Biochemist: The target is a DUF4242 domain-containing protein from an Actinomycetota bacterium: MGYYMLFQHSPGAASDTPLGIHVRKADVNALCVFSSGEAAATARDAAAPDYYMEAVTPDDVVSLAAIHGVDVVALDAYQAKPTTLVRTVDVVEALTS

The starting minibinder is: VIEALLELPDGSILAVEIEADEDDDDGGYLFYAYLPIIHNGKQYNIPMYAYFDDENPDDEEEYEEMLEEAVESFQKAYDIIIALFEAAQQQ

Folding the sequences together gives this model.
């Protein structure tokens, strides 16, 4: 079972920038994660044509969210379906309480 | 509060209570629920949201269609929620 993310090449930076989305109704910034290469390609074509796709693990997602200060993951954003949001902070707090 | 049944990937059924956020914000429409996860004898309730960008139901029939899509979104999200939960355990 594999997940995918989209990245923008950032010359001169330590690492490339992952695609995010701002969800106005919830007033949050979310890290975009995709459940398939097809979903990632759809989002790239719709919102981020100069980004590239890379396979990621759940460990990668947690690490990237922490690095970029994002506490929400958006699954399969920029599709014709509703976007699923999961708060990474809530997952961590559930584990520690 | 709406009760819905999620069909999980292993074929089992999980009952969840779904709520709608009907604020008058122009940003869209939101359904949310809590996914119960049992780990090491402790129950965690992980929030999950189904967000409809620039979409609001005009009548009860449209509302029910959006709710059905939200249920499908929650079913799809189950695997990644579990995977993120397990990844966070190692931190």
């Amino acid at each position: 079972m594999g997940y995918y993310m989209l990245f923008q090449h950032s010359p001169g930076a330590a690492s490339d920038t992952p695609l995010g989305i701002h969800v106005r109704k919830a007033d949050v910034n979310a890290l975009c994660v995709f459940s398939s290469g097809e979903a990632a390609a759809t989002a790239r074509d719709a919102a981020a044509p100069d980004y590239y796709m890379e396979a990621v693990t759940p460990d990668d997602v947690v690490s990237l969210a922490a690095i970029h200060g994002v506490d929400v993951v958006a699954l399969d954003a920029y599709q014709a379906k509703p976007t699923t949001l999961v708060r990474t902070v809530d997952v961590v707090e559930a584990l520690t309480s | 509060v709406i009760e819905a049944l999620l069909e999980l990937p292993d074929g089992s059924i999980l009952a969840v209570e779904i709520e709608a956020d009907e604020d008058d914000d122009d940003g869209g429409y939101l359904f949310y629920a809590y996914l119960p996860i049992i780990h090491n004898g402790k129950q965690y309730n992980i929030p999950m949201y189904a967000y409809f960008d620039d979409e609001n139901p005009d009548d009860e029939e449209e509302y029910e269609e959006m709710l059905e899509e939200a249920v499908e979104s929650f079913q799809k999200a189950y695997d990644i929620i579990i995977a993120l939960f397990e990844a966070a355990q190692q931190q």

How does it sit?

Structural biologist: These structures and outcomes are model predictions, none tested experimentally. Residues are the binder's unless I call them the target's. In strand 4, Tyr49 and Tyr51 pair backbone to backbone with target Leu85 and Thr83. Helix 1 covers hydrophobic target residues including Pro58, Leu75 and Val91, and Asp21, in a loop, forms a salt bridge with target Lys25.

Biochemist: Would P47G make a stronger or a weaker candidate for binding?

Structural biologist: Stronger, the prediction says, and it becomes the working design. Pro47, in strand 4, only grazes the target, whereas Gly47 makes a backbone hydrogen bond with target Arg87. Proline lacks an amide hydrogen, so removing it probably lets the strand pairing extend.

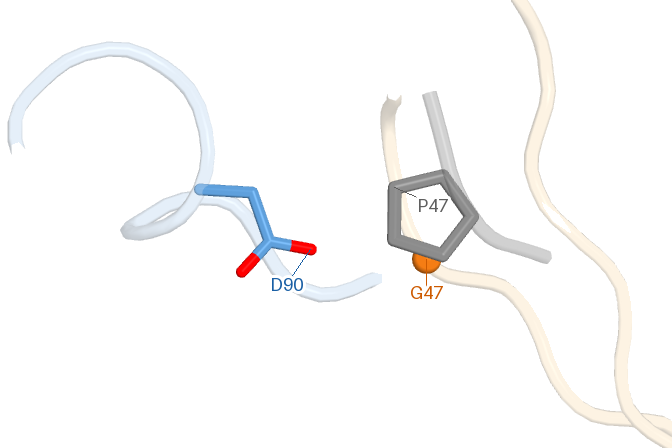
P47G beside target Asp90, with the old side chain gray, the new residue orange and target residues blue. Each close-up shows one of several predicted models, with close polar atoms joined by dashes; the discussion ignores those that don't recur across predictions.

Biochemist: Would you expect D23S with D26E to destabilise the complex?

Structural biologist: No, predicted stability stays about the same, and neither loop change is kept. Ser23 preserves a backbone hydrogen bond to target Lys25, and Glu26 adds a salt bridge to target Arg24. Asp21 loses its own bridge, perhaps cancelling the gain.

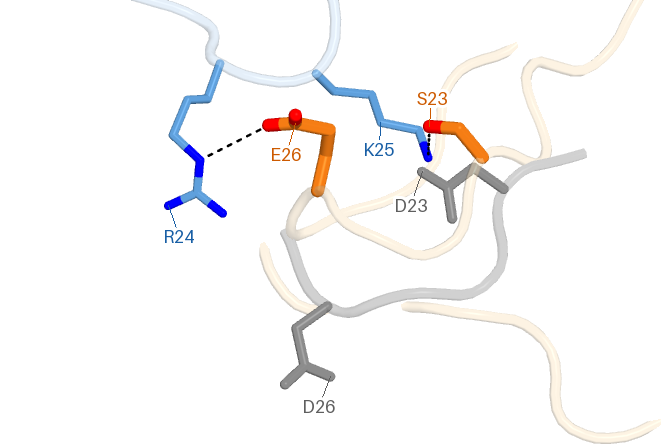
D23S and D26E near target Arg24 and Lys25, with the old binder laid onto the new pose.

Biochemist: Do G28W, Q43Y and A77T increase binding, decrease it or leave it unchanged?

Structural biologist: Predicted binding decreases sharply. Trp28 lies more closely against target Lys25 than glycine does, position 43 still only brushes target Leu95, and position 77 trades target Thr84 for Leu75. Gly47 loses its strand pairing, so the added bulk may disturb the fit.

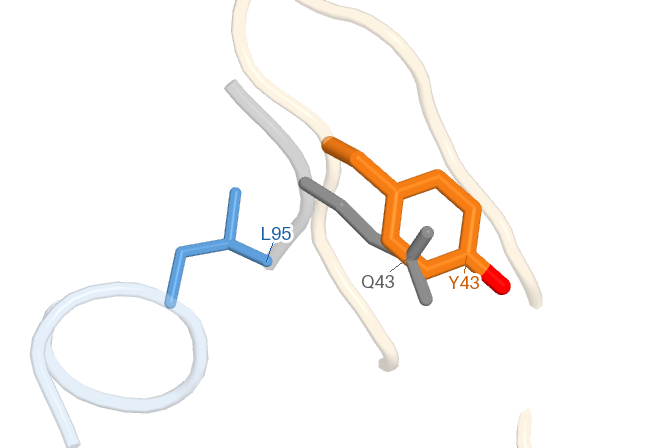
Q43Y beside target Leu95.

Biochemist: Is the F52M variant a stronger or a weaker candidate?

Structural biologist: Weaker, as modelled. Both side chains reach from strand 4 to target Pro82, but a flat aromatic ring probably cradles proline better than flexible methionine does. Helix contacts also rearrange, and Phe52 stays.

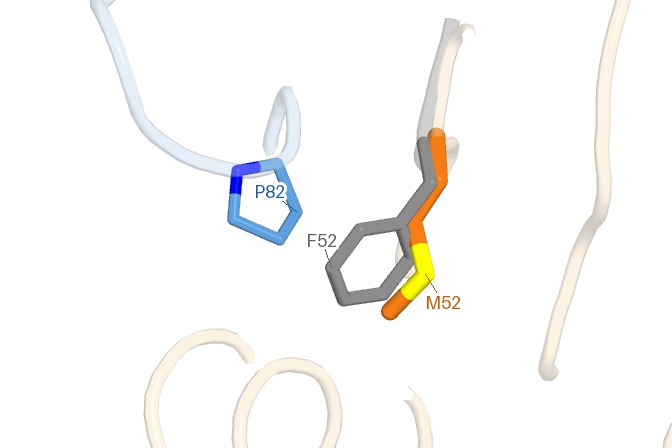
F52M beside target Pro82.

Biochemist: Would G28P with F85Y destabilise the complex?

Structural biologist: Yes, a large destabilisation is predicted. Pro28 rests against target Lys25, while Tyr51 loses its hold on that lysine. Tyr85, in the helix, scarcely reaches target Val91, and phenylalanine has no steady contact there. Proline may constrain the loop unfavorably, though the changes aren't separated.

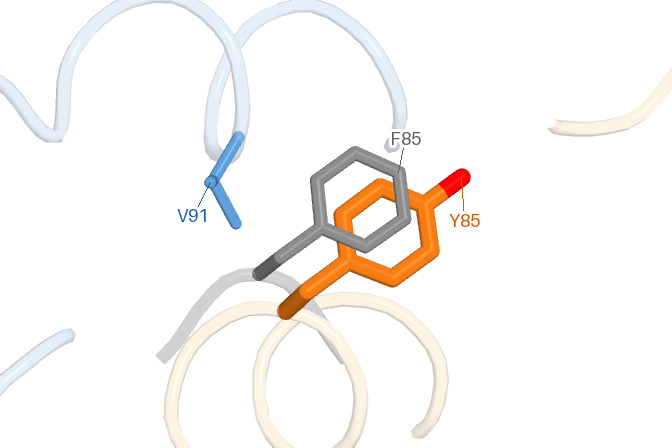
F85Y beside target Val91.

Biochemist: How would you classify the effect of D21M with Y51H on binding?

Structural biologist: As a predicted decrease. Neutral Met21 cannot keep the salt bridge to target Lys25. His51 preserves the strand pairing but loses tyrosine's packing against target Val23 and Lys25. Either loss could matter.

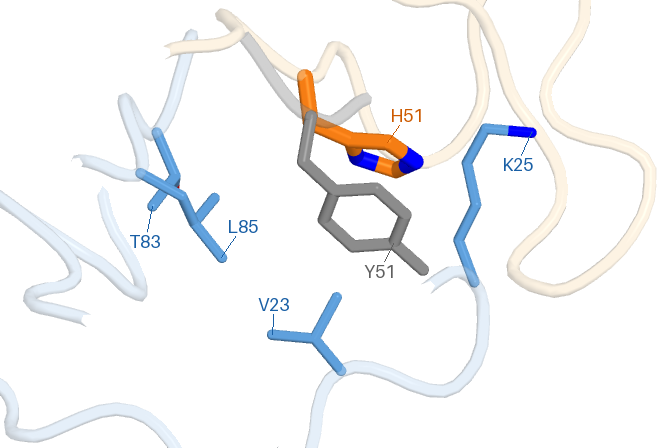
Y51H among target Val23, Lys25, Thr83 and Leu85.

Biochemist: Would Q43E with F52L give a stronger or a weaker candidate?

Structural biologist: Much weaker, by prediction. Glu43 loses a marginal contact with target Leu95, and although Leu52 still meets target Pro82, the binder shifts. That fits a preference for an aromatic ring at 52, without clearing Glu43 of blame.

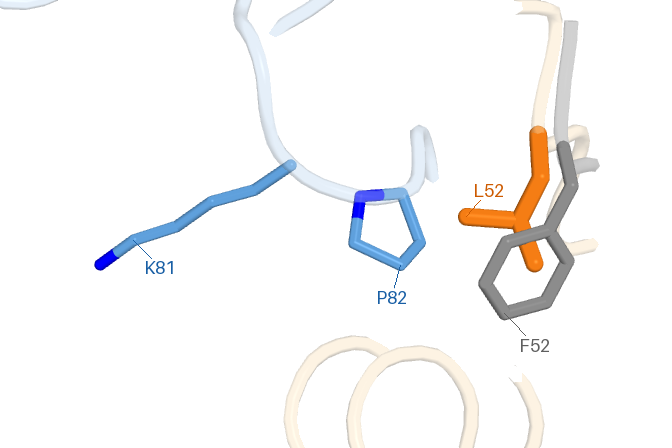
F52L beside target Lys81 and Pro82.

Biochemist: Would you expect G47K, F52H and S73E to destabilise the complex?

Structural biologist: Yes, it is expected to be less stable. Yet Lys47 retains the backbone bond to target Arg87, His52 still meets target Pro82, and Glu73, like serine, hydrogen-bonds to target Thr84. Tyr49 loses contact with target Arg87, but the contacts explain little here.

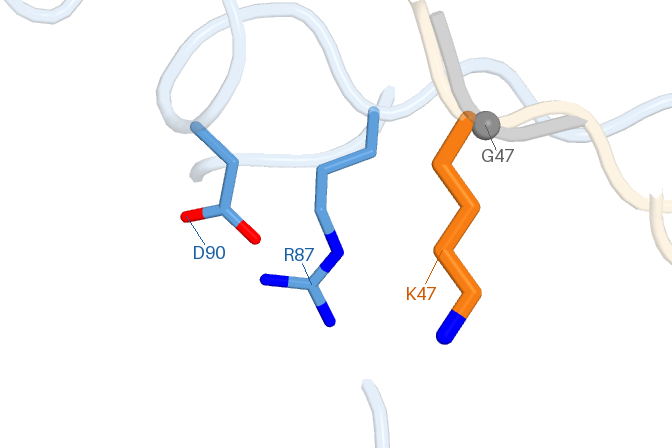
G47K beside target Arg87 and Asp90.

Biochemist: Is binding increased, decreased or unchanged with A83S and L84M?

Structural biologist: Increased, in the model, and both helix changes join the working design. Both positions keep touching target Pro58. Met84 gives up target Val73 but reaches target Val62, Thr88 and Val91. Its longer, flexible chain may suit this largely hydrophobic patch, although Ser83 could contribute.

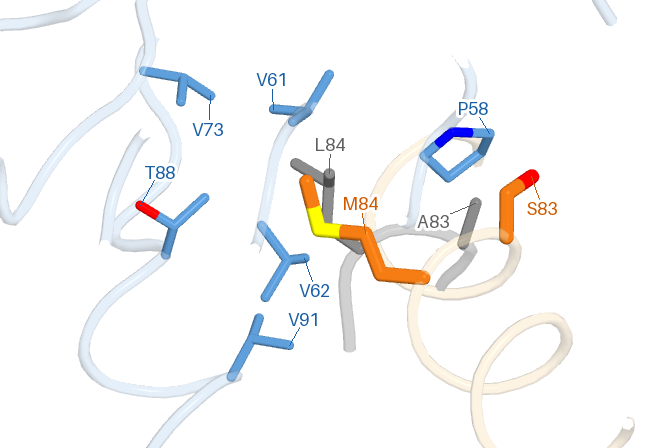
A83S and L84M among target Pro58, Val61, Val62, Val73, Thr88 and Val91.

Biochemist: Would I46Y with I80D make the candidate stronger or weaker?

Structural biologist: Far weaker, the prediction suggests. In strand 4, Tyr46 exchanges target Val91 for Val86. In the helix, Ile80 sits against target Tyr3, which Asp80 hardly reaches. A charge beside hydrophobic surface is probably costly, and tyrosine's bulk may be too.

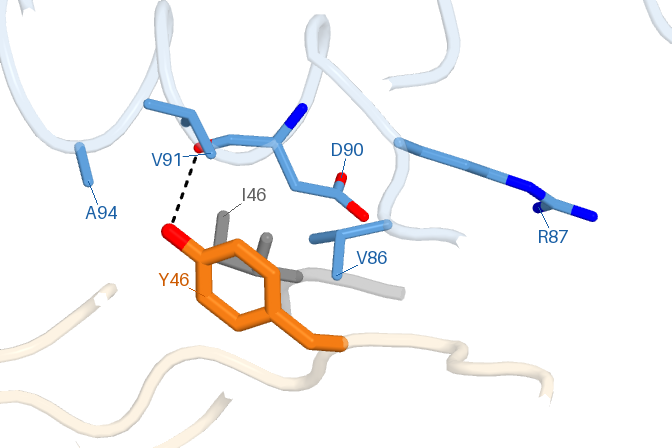
I46Y among target Val86, Arg87, Asp90, Val91 and Ala94.

Biochemist: Would D26N, L30G and I46M destabilise the complex?

Structural biologist: Yes, computed stability falls greatly. Asn26 keeps the backbone bond to target Arg24, and Met46 keeps isoleucine's partners, target Asp90 and Val91. Gly30 loses leucine's contact with target Lys25 and may loosen strand 3, making it a plausible but unproven cause.

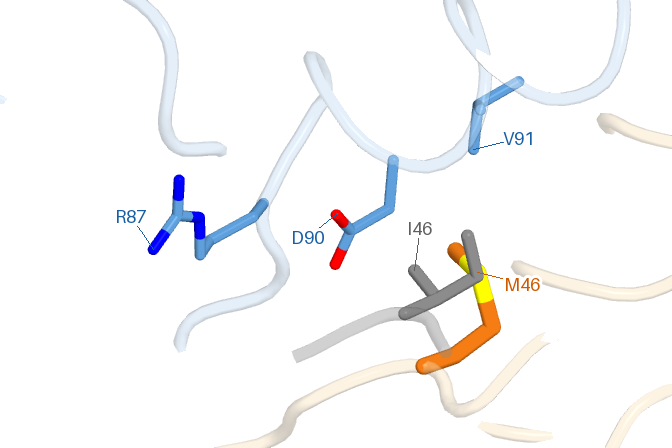
I46M beside target Arg87, Asp90 and Val91.

Biochemist: How would you classify binding after E55D and A88Y?

Structural biologist: Decreased, according to the prediction. Asp55 gains a salt bridge from its loop to target Lys81, and Tyr88, like alanine, touches target Leu95. However, His39 and Phe85 lose contact with target Leu95 and Val91 respectively, so tyrosine may crowd that area.

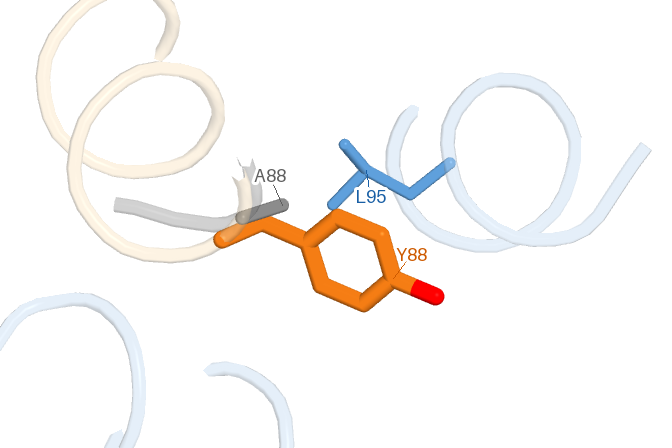
A88Y beside target Leu95.

Biochemist: Is a variant with Y44H and F85L stronger or weaker?

Structural biologist: Stronger, as computed, and both enter the working design. His44, in strand 4, keeps target Ala94 but loses target Ser97. Leu85 keeps target Ala94 and Leu95 but loses target Val91. Smaller side chains may let the binder settle differently: Asp25 now bridges to target Lys25, and Met48 meets target Val86.

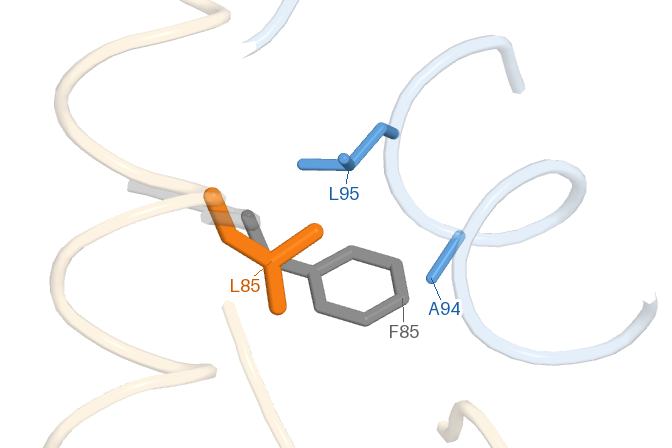
F85L beside target Ala94 and Leu95, with the old binder laid onto the new pose.

Biochemist: Would you expect L30V to destabilise the complex?

Structural biologist: Yes, the modelled complex is less stable. Val30 still touches target Lys25, but Asp25 loses its salt bridge and Tyr51 its contact with target Leu85. Leucine's extra reach may help position the lysine, consistent with the trial containing Gly30.

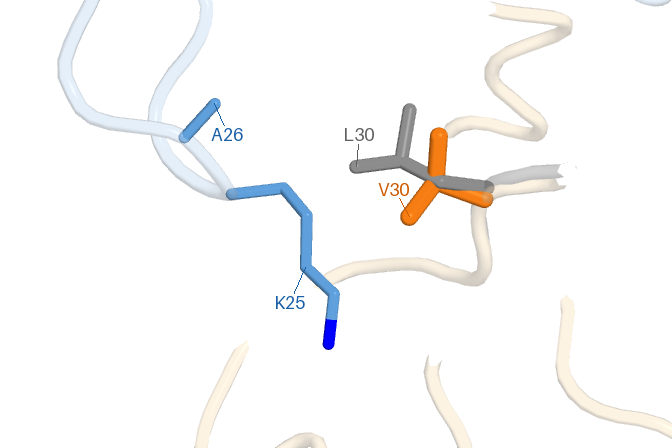
L30V beside target Lys25 and Ala26.

Biochemist: Do E3D, H44F and S83D increase binding, decrease it or leave it unchanged?

Structural biologist: They are predicted to decrease it. Position 3, in strand 1, still lacks a steady partner, Phe44 retains target Ala94, and Asp83 retains target Met1 and Tyr3. The contacts don't account for the decline.

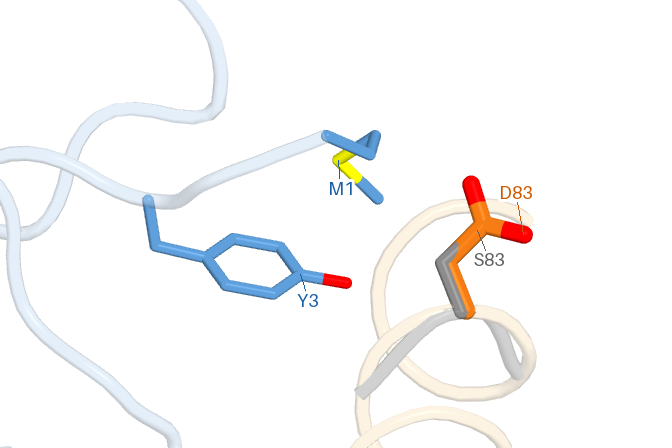
S83D beside target Met1 and Tyr3.

Biochemist: Would Y34N, M48F and F52W give a stronger or a weaker candidate?

Structural biologist: Stronger, by prediction, and all are kept. Asn34, in strand 3, drops tyrosine's faint contacts with target Arg87 and Asp90. Phe48 stays against target Val86, and Trp52 against target Lys81 and Pro82. New hydrogen bonds link Gly27 to target Lys25, and Tyr51 and Asp53 to target Arg24. Broader rings may seat strand 4 better, but no single change can take the credit.

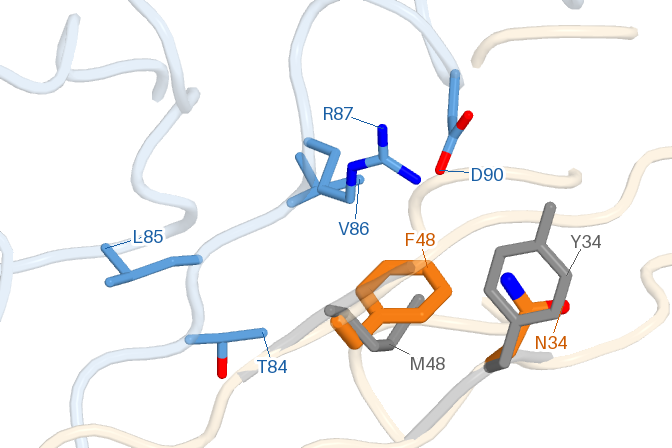
M48F and Y34N near target Thr84, Leu85, Val86, Arg87 and Asp90.

Biochemist: Which design is best overall?

Structural biologist: The one combining P47G, A83S, L84M, Y44H, F85L, Y34N, M48F and F52W: VIEALLELPDGSILAVEIEADEDDDDGGYLFYANLPIIHNGKQHNIGFYAYWDDENPDDEEEYEEMLEEAVESFQKAYDIIISMLEAAQQQ

It is predicted to bind far better than the start, and its interface is modelled with confidence.

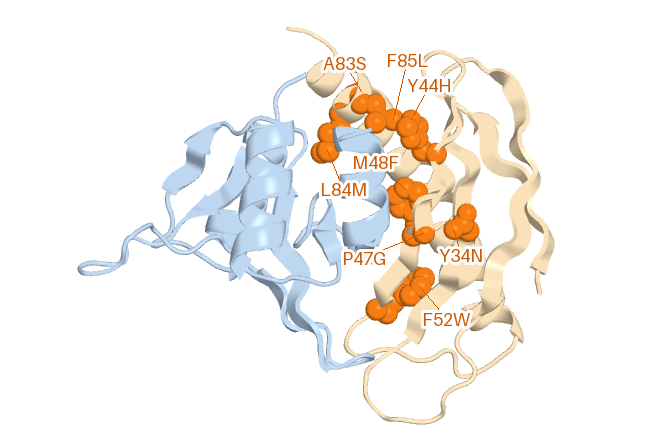
The final complex, with the target pale blue, the binder pale orange and side chains that differ from the start as orange spheres.

Biochemist: What does this target want from a binder?

Structural biologist: The predictions favor a strand whose positions 47, 49 and 51 pair with the backbone of target Arg87, Leu85 and Thr83. They favor aromatic side chains along it: Phe48, Tyr49, Tyr51 and a large ring at 52 over target Pro82. Hydrophobic Ile80, Met84 and Leu85 carry the helix contacts, while Leu30 and acidic loop residues hold target Lys25.

Avoid proline at 47, methionine at 52 and a shorter side chain at 30. Aspartate at 80 or 83, leucine at 52, tyrosine at 88 and replacing Gly28 also look unfavorable, though that evidence comes only from combined changes.